Mutational analysis of a minibinder against a Phenylobacterium Hpt domain-containing protein

Target, the Hpt domain-containing protein: MSETSNSSGKTVDFAYLERFAAGDRGVVREVLELFLQQAAIWAPQLEGAPTGWRDVAHTIKGAARGVGAGVLGDLCEAAETEGETALPAMQQGLDRAVAEIEAYLAQA

Starting binder, 77 residues: SQREALVMQALLILAEMIIAAFGDTPEENAEFKAKMKAAGSKEEQAALSKKFIADSKSTDIAVKNRLFRLIDKIVSL

Structure prediction before any mutation:
């Protein structure tokens, strides 16, 4: 109900990113494309919880919070703290952020 | 100014992606992030970012050059 101003269908705050574009949406696009490039590298590094997956989670947390993907950032923090049991939720959060960014870029 | 503050915030966003793509060690990454947050101007942030990219062990010159141009574009907003 009152997550009411209802951004609950989205986990990436694109309005935040657009604010600094000042009429140059190419900057927003380039940042988001870099995120997608990095996500394609990160996603396989999490599969099977290999040694070092927490370092990957820490990296994703920083990048996610930087681009306004706060939900993903929080999921990464939970995985760092709670361990492997929280890893699937973080992976789903990464997939969701990627899908949202792809949809945003497709409309641009 | 408000515009400079917005540009500096944009450069902080870009810094996270630069770390993800070019960061070599957690210690260097943390130092860069701290320097970016402490910087007093968008020009200082740009210089820090370009140095971090240039010092990276990555040999992807095309991506480095693309980022150099993007940094300049953001500074000029």
């Amino acid at each position: 109900m009152s997550e009411t101003s209802n951004s609950s269908g989205k986990t990436v705050d694109f309005a935040y990113l657009e604010r600094f574009a000042a009429g140059d949406r190419g900057v927003v696009r380039e940042v988001l494309e870099l995120f997608l490039q990095q996500a394609a590298i990160w996603a396989p590094q999490l599969e099977g919880a290999p040694t070092g997956w927490r370092d990957v989670a820490h990296t994703i947390k920083g990048a996610a919070r930087g681009v306004g993907a706060g939900v993903l950032g929080d999921l990464c923090e939970a995985a760092e703290t709670e361990g492997e049991t929280a890893l699937p939720a973080m992976q789903q959060g990464l997939d969701r952020a990627v899908a949202e960014i792809e949809a945003y870029l497709a409309q641009a | 100014s408000q515009r400079e503050a917005l540009v500096m915030q944009a450069l902080l966003i870009l810094a996270e992606m630069i770390i993800a793509a070019f960061g070599d060690t957690p210690e260097e990454n943390a130092e860069f992030k701290a320097k970016m947050k402490a910087a007093g101007s968008k020009e200082e942030q740009a210089a820090l970012s370009k140095k971090f990219i240039a010092d990276s062990k990555s040999t992807d010159i095309a991506v480095k050059n693309r980022l150099f141009r993007l940094i300049d574009k953001i500074v000029s907003l």

The site is a mostly helical surface met by two binder helices. Binder helix 1 runs from target Tyr16 and Phe20, across a nonpolar patch that includes Leu34, Phe35 and Ala63, to Gln38 and Trp42. Binder helix 4 covers target Val27 and faces an acidic edge formed by Asp24, Glu30 and Glu33. All structures and outcomes described here are computed predictions, not measurements.

1. E16Y replaces binder Glu16, which rests against target Gly62 from helix 1. Applied to the starting design, the mutation is predicted to disfavor binding and is dropped. The mutant cannot be placed reliably on the target, so its contacts are unknown. Glycine lets helices approach closely, and there may be too little room for an aromatic ring.

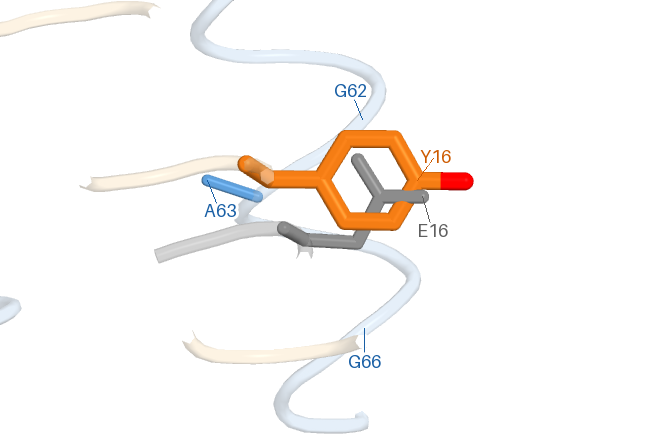
E16Y near target Gly62, Ala63 and Gly66, with the old side chain in gray, the new one in orange and target residues in blue. Throughout, dashed lines are the polar contacts of just the one model drawn; the description keeps to bonds found in a majority of the models.

2. R66N changes binder Arg66 on helix 4, which forms salt bridges with target Glu30 and Glu33. Predicted affinity is diminished relative to the starting design, and arginine stays. No dependable binding geometry emerges. Asparagine is short and neutral, so loss of charge pairing with the two glutamates is the likely cause.

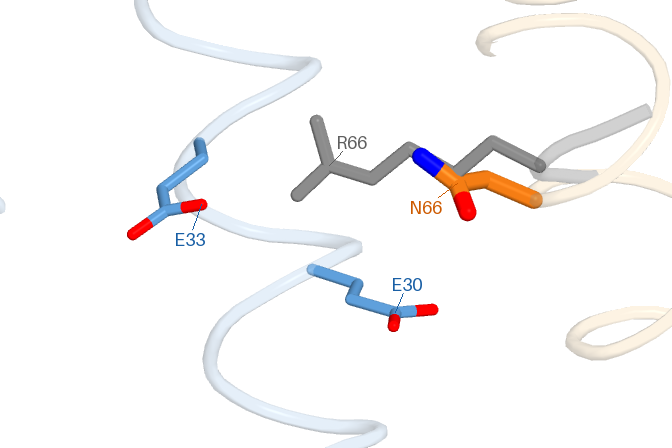
R66N with target Glu30 and Glu33.

3. A21R puts a long, charged side chain in place of binder Ala21, which only grazes target Gln38 from helix 1. In this binder, the mutation is expected to reduce binding and is not kept. The modelled complex is too uncertain to assign contacts. Arginine may crowd a spot that accommodates a methyl group.

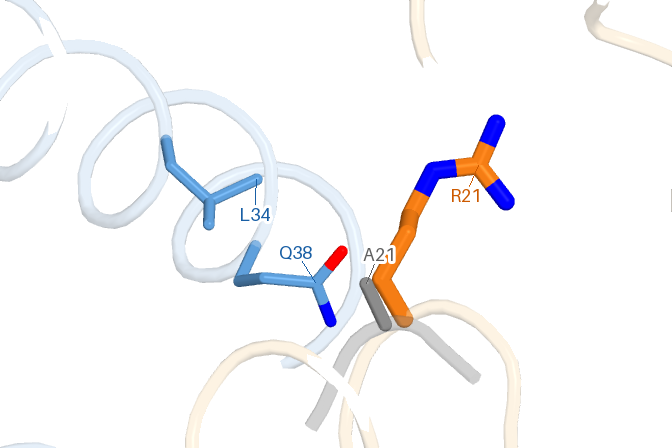
A21R with target Leu34 and Gln38.

4. M17W enlarges binder Met17, a helix 1 residue seated against target Leu34, Phe35 and Ala63. The computed effect on binding is unfavorable, and the starting design stands. The mutant has no well-defined position on the target. Tryptophan is hydrophobic like the patch, but its rigid indole is probably too bulky for the space.

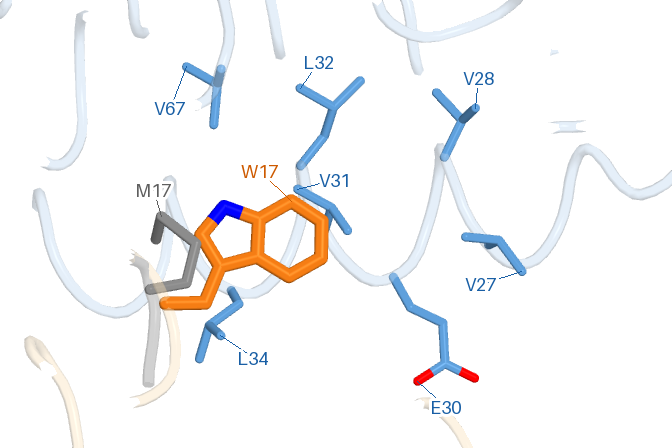
M17W laid onto the earlier design's pose, with target Val27, Val28, Glu30, Val31, Leu32, Leu34 and Val67.

5. K73N alters binder Lys73 on helix 4, which makes a salt bridge with target Asp24 and lies against Val27. Applied to the best design so far, it is predicted to disfavor binding and is set aside. Its contacts cannot be established with confidence. Asparagine presumably supplies neither the charge for the aspartate nor the aliphatic length to cover the valine.

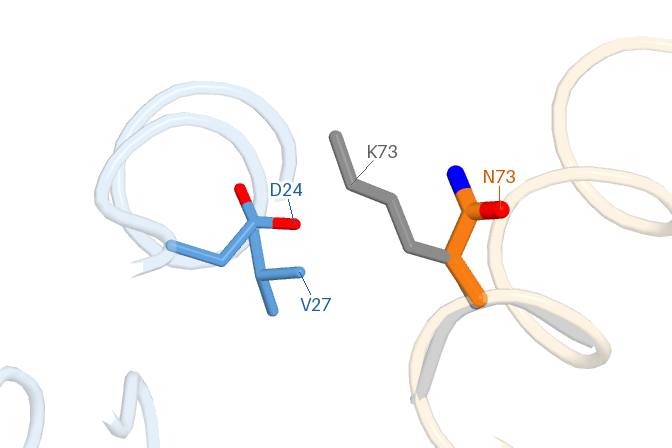
K73N laid onto the earlier design's pose, with target Asp24 and Val27.

6. L14V shortens binder Leu14, a helix 1 residue with no consistent target contact. Predicted affinity is retained at about the same level, and leucine stays. The new valine just brushes target Val31, a contact apparently too marginal to matter.

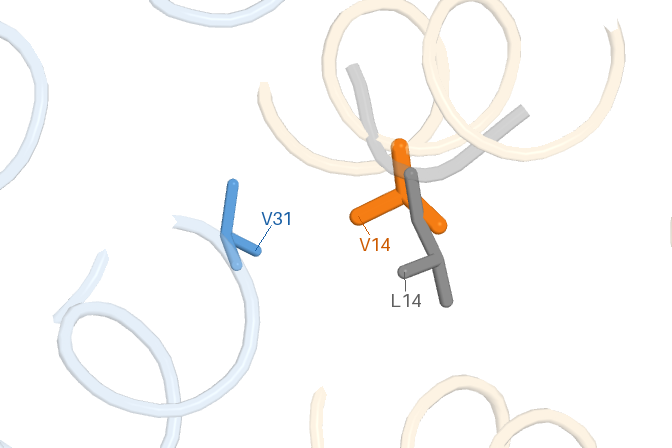
L14V with target Val31.

7. L77K places a positive side chain at the binder's C-terminus, where Leu77 sits in a loop against target Ala21. In this binder, the mutation does not appreciably alter predicted binding and is not adopted. Lysine instead lies against target Asp24 and forms a salt bridge with it. The new ion pair may merely offset the lost nonpolar contact.

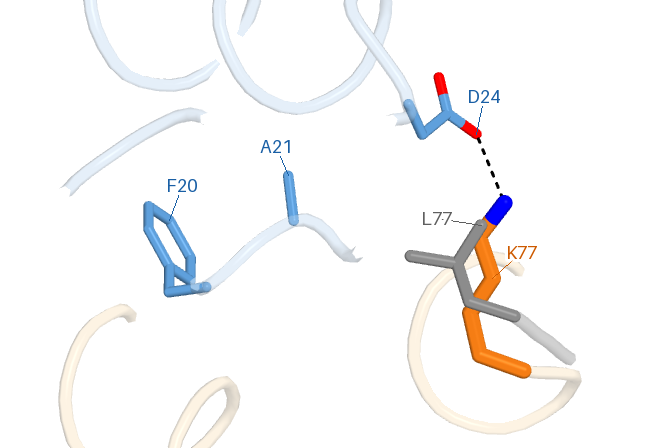
L77K with target Phe20, Ala21 and Asp24.

8. L77I exchanges the same binder leucine, next to target Ala21, for its isomer. Essentially no effect on binding is computed, so Leu77 remains. Isoleucine keeps the Ala21 contact, while binder Leu6 and Gln9 gain contacts with target Phe20 that bring no evident benefit. Together with L77K, this suggests a tolerant terminal position.

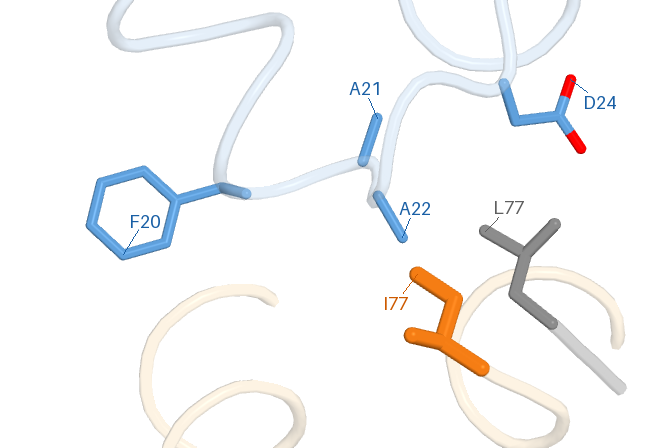
L77I with target Phe20, Ala21, Ala22 and Asp24.

9. Q9F replaces binder Gln9 on helix 1, which both touches and hydrogen-bonds to target Tyr16. Applied to the best design so far, the mutation is expected to disfavor binding and is dropped. No trustworthy arrangement of the complex results. Phenylalanine cannot make the amide's hydrogen bond, and its ring may fit poorly beside the target's aromatic residues.

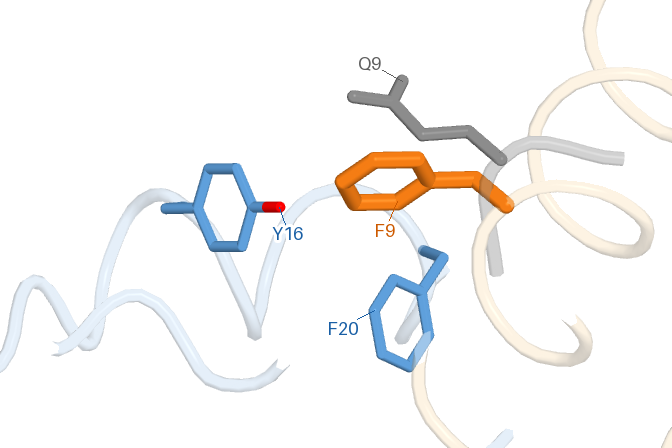
Q9F with target Tyr16 and Phe20.

10. R3V removes the charge of binder Arg3, which skims target Ala22 from the start of helix 1. Computed affinity is roughly retained, and the starting design stands. Valine makes no persistent target contact, although binder Leu6 comes to rest on target Phe20. Position 3 seems too peripheral to contribute much.

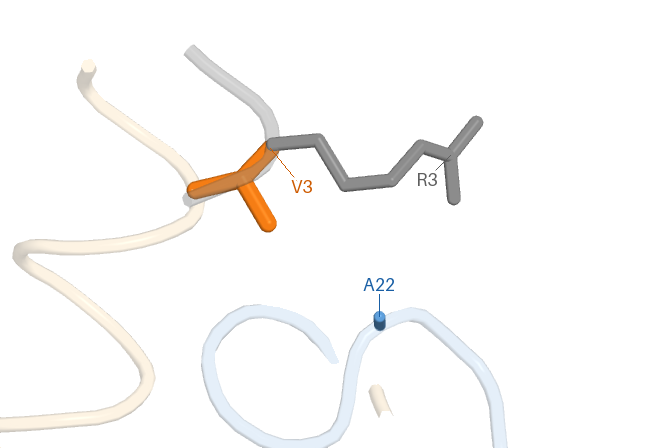
R3V with target Ala22.

11. M17L substitutes a branched side chain for binder Met17, which contacts target Leu34, Phe35 and Ala63. In this binder, the mutation greatly boosts predicted binding and is carried forward. Leucine keeps target Leu34 and Phe35 and engages Val31 in place of Ala63. Being more compact and less flexible than methionine, it probably fits this patch more snugly. The contrast with M17W suggests that shape matters as well as hydrophobicity.

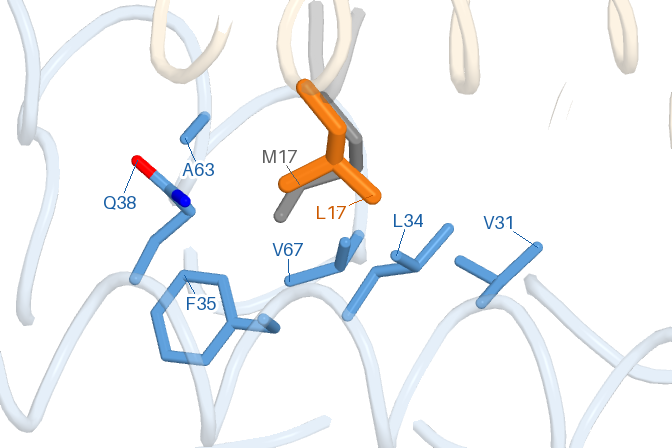
M17L with target Val31, Leu34, Phe35, Gln38, Ala63 and Val67.

12. L67V, made on the M17L design, shortens binder Leu67, which has only a glancing contact with target Leu34 from helix 4. The predicted effect on binding is favorable, and the mutation is kept. Although smaller, valine makes a fuller contact with Leu34. Trimming the side chain may let the surfaces settle together beside binder Leu17, which touches the same target residue.

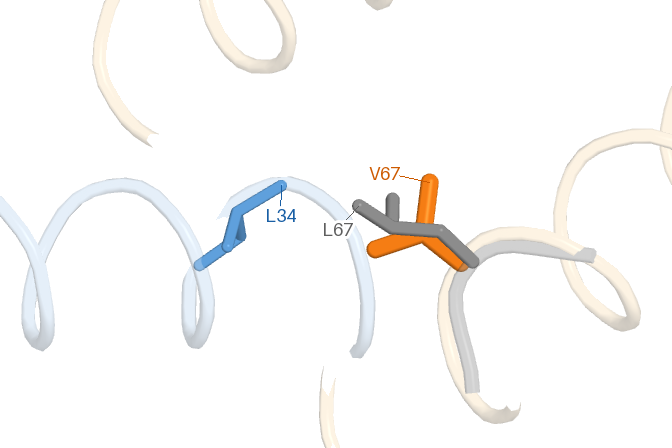
L67V with target Leu34.

13. K73R exchanges one basic residue for another where binder Lys73 pairs with target Asp24 and touches Val27. Applied to the best design so far, now carrying M17L and L67V, it is predicted to be binding-neutral, and lysine stays. Arginine preserves both interactions and also reaches target Gly26. Read alongside K73N, this suggests that a long, positive side chain is what counts.

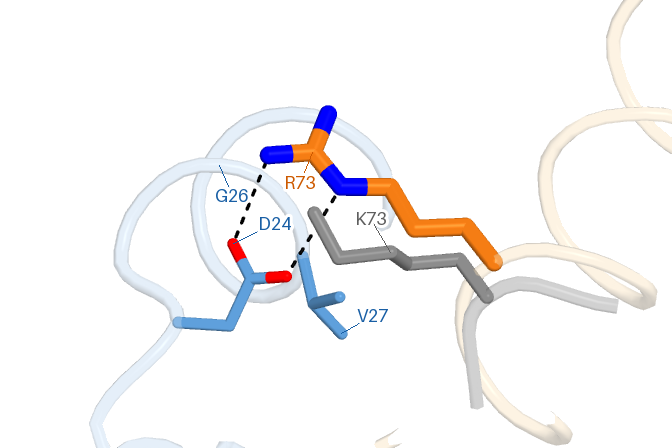
K73R with target Asp24, Gly26 and Val27.

14. L6N puts a polar amide in place of binder Leu6 on helix 1, which leans on target Phe20 in the best design so far. Predicted affinity is about unchanged, and the mutation is not adopted. Asparagine still touches Phe20, so this contact apparently does not require a hydrophobic side chain.

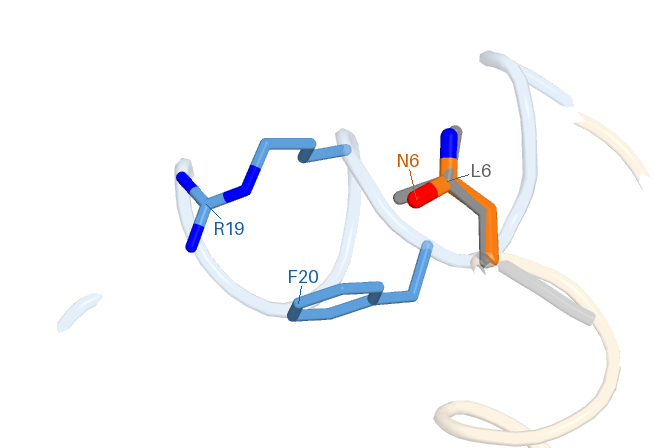
L6N with target Arg19 and Phe20.

15. A10L enlarges binder Ala10, a helix 1 residue in contact with target Phe20. In this binder, the mutation is predicted to boost binding, and it joins M17L and L67V. Leucine spans target Phe20 and Ala21, while binder Leu17 loses a contact with target Val67. Filling nonpolar space beyond alanine's reach probably outweighs that loss.

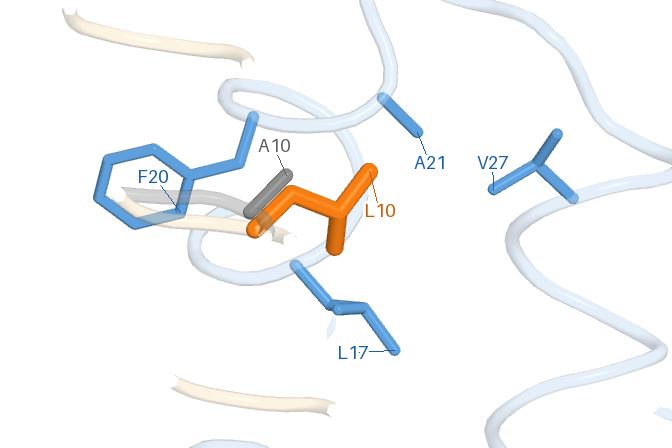
A10L with target Leu17, Phe20, Ala21 and Val27.

16. L6F, made on the triple mutant, introduces an aromatic ring where binder Leu6 meets target Phe20. No appreciable effect on binding is predicted, and leucine stays. Phenylalanine keeps that contact and adds target Arg19. Since asparagine is also tolerated, position 6 probably lies on the rim, where extra contact adds little.

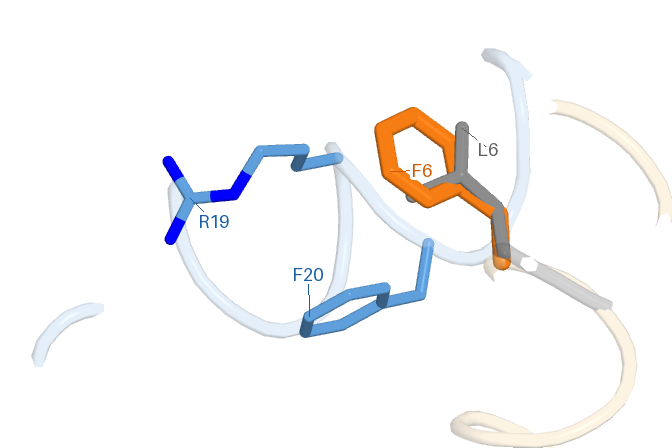
L6F with target Arg19 and Phe20.

The best design overall carries A10L, M17L and L67V. It is predicted to bind far better than the starting design, and its interface is modelled with confidence.

Final binder: SQREALVMQLLLILAELIIAAFGDTPEENAEFKAKMKAAGSKEEQAALSKKFIADSKSTDIAVKNRVFRLIDKIVSL

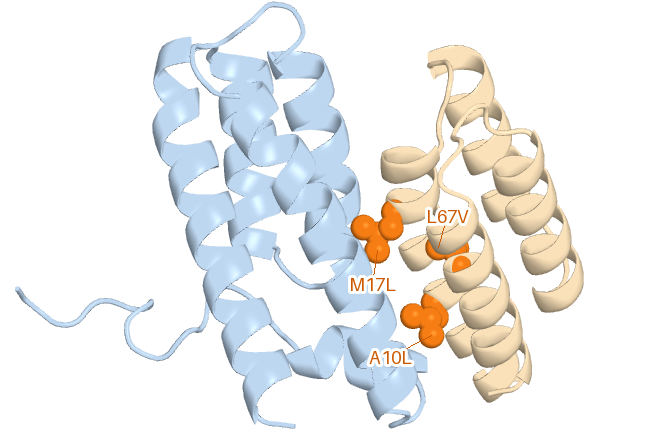
The final complex, with the target in pale blue, the binder in pale orange and the side chains changed by A10L, M17L and L67V as orange spheres.

The predictions favor a binder that lays medium-sized aliphatic side chains along helix 1. Binder Leu10 covers target Phe20 and Ala21, and binder Leu17, the source of the largest predicted gain, fits against target Leu34 and Phe35. Between them, binder Ile13 contacts target Leu17, Phe20 and Gly66. Further along, binder Ala20 meets target Gln38 and Trp42, with a backbone hydrogen bond to Gln38. Neither Ile13 nor Ala20 is varied here, so their roles rest on the modelled structure alone.

On helix 4, the predictions favor long, positive side chains facing the acidic edge: binder Arg66 for target Glu30 and Glu33, and lysine or arginine at position 73 for target Asp24. Binder Leu70 and Ile74, also unvaried, cover target Val27. Valine is preferred to leucine at binder position 67, although it is not among the final design's main contacts and may act indirectly.

The substitutions to avoid, by these predictions, are asparagine at binder position 66 or 73 and the bulky replacements Q9F, E16Y, M17W and A21R on helix 1. Binder positions 3, 6, 14 and 77 tolerate the changes tried but yield no predicted gain.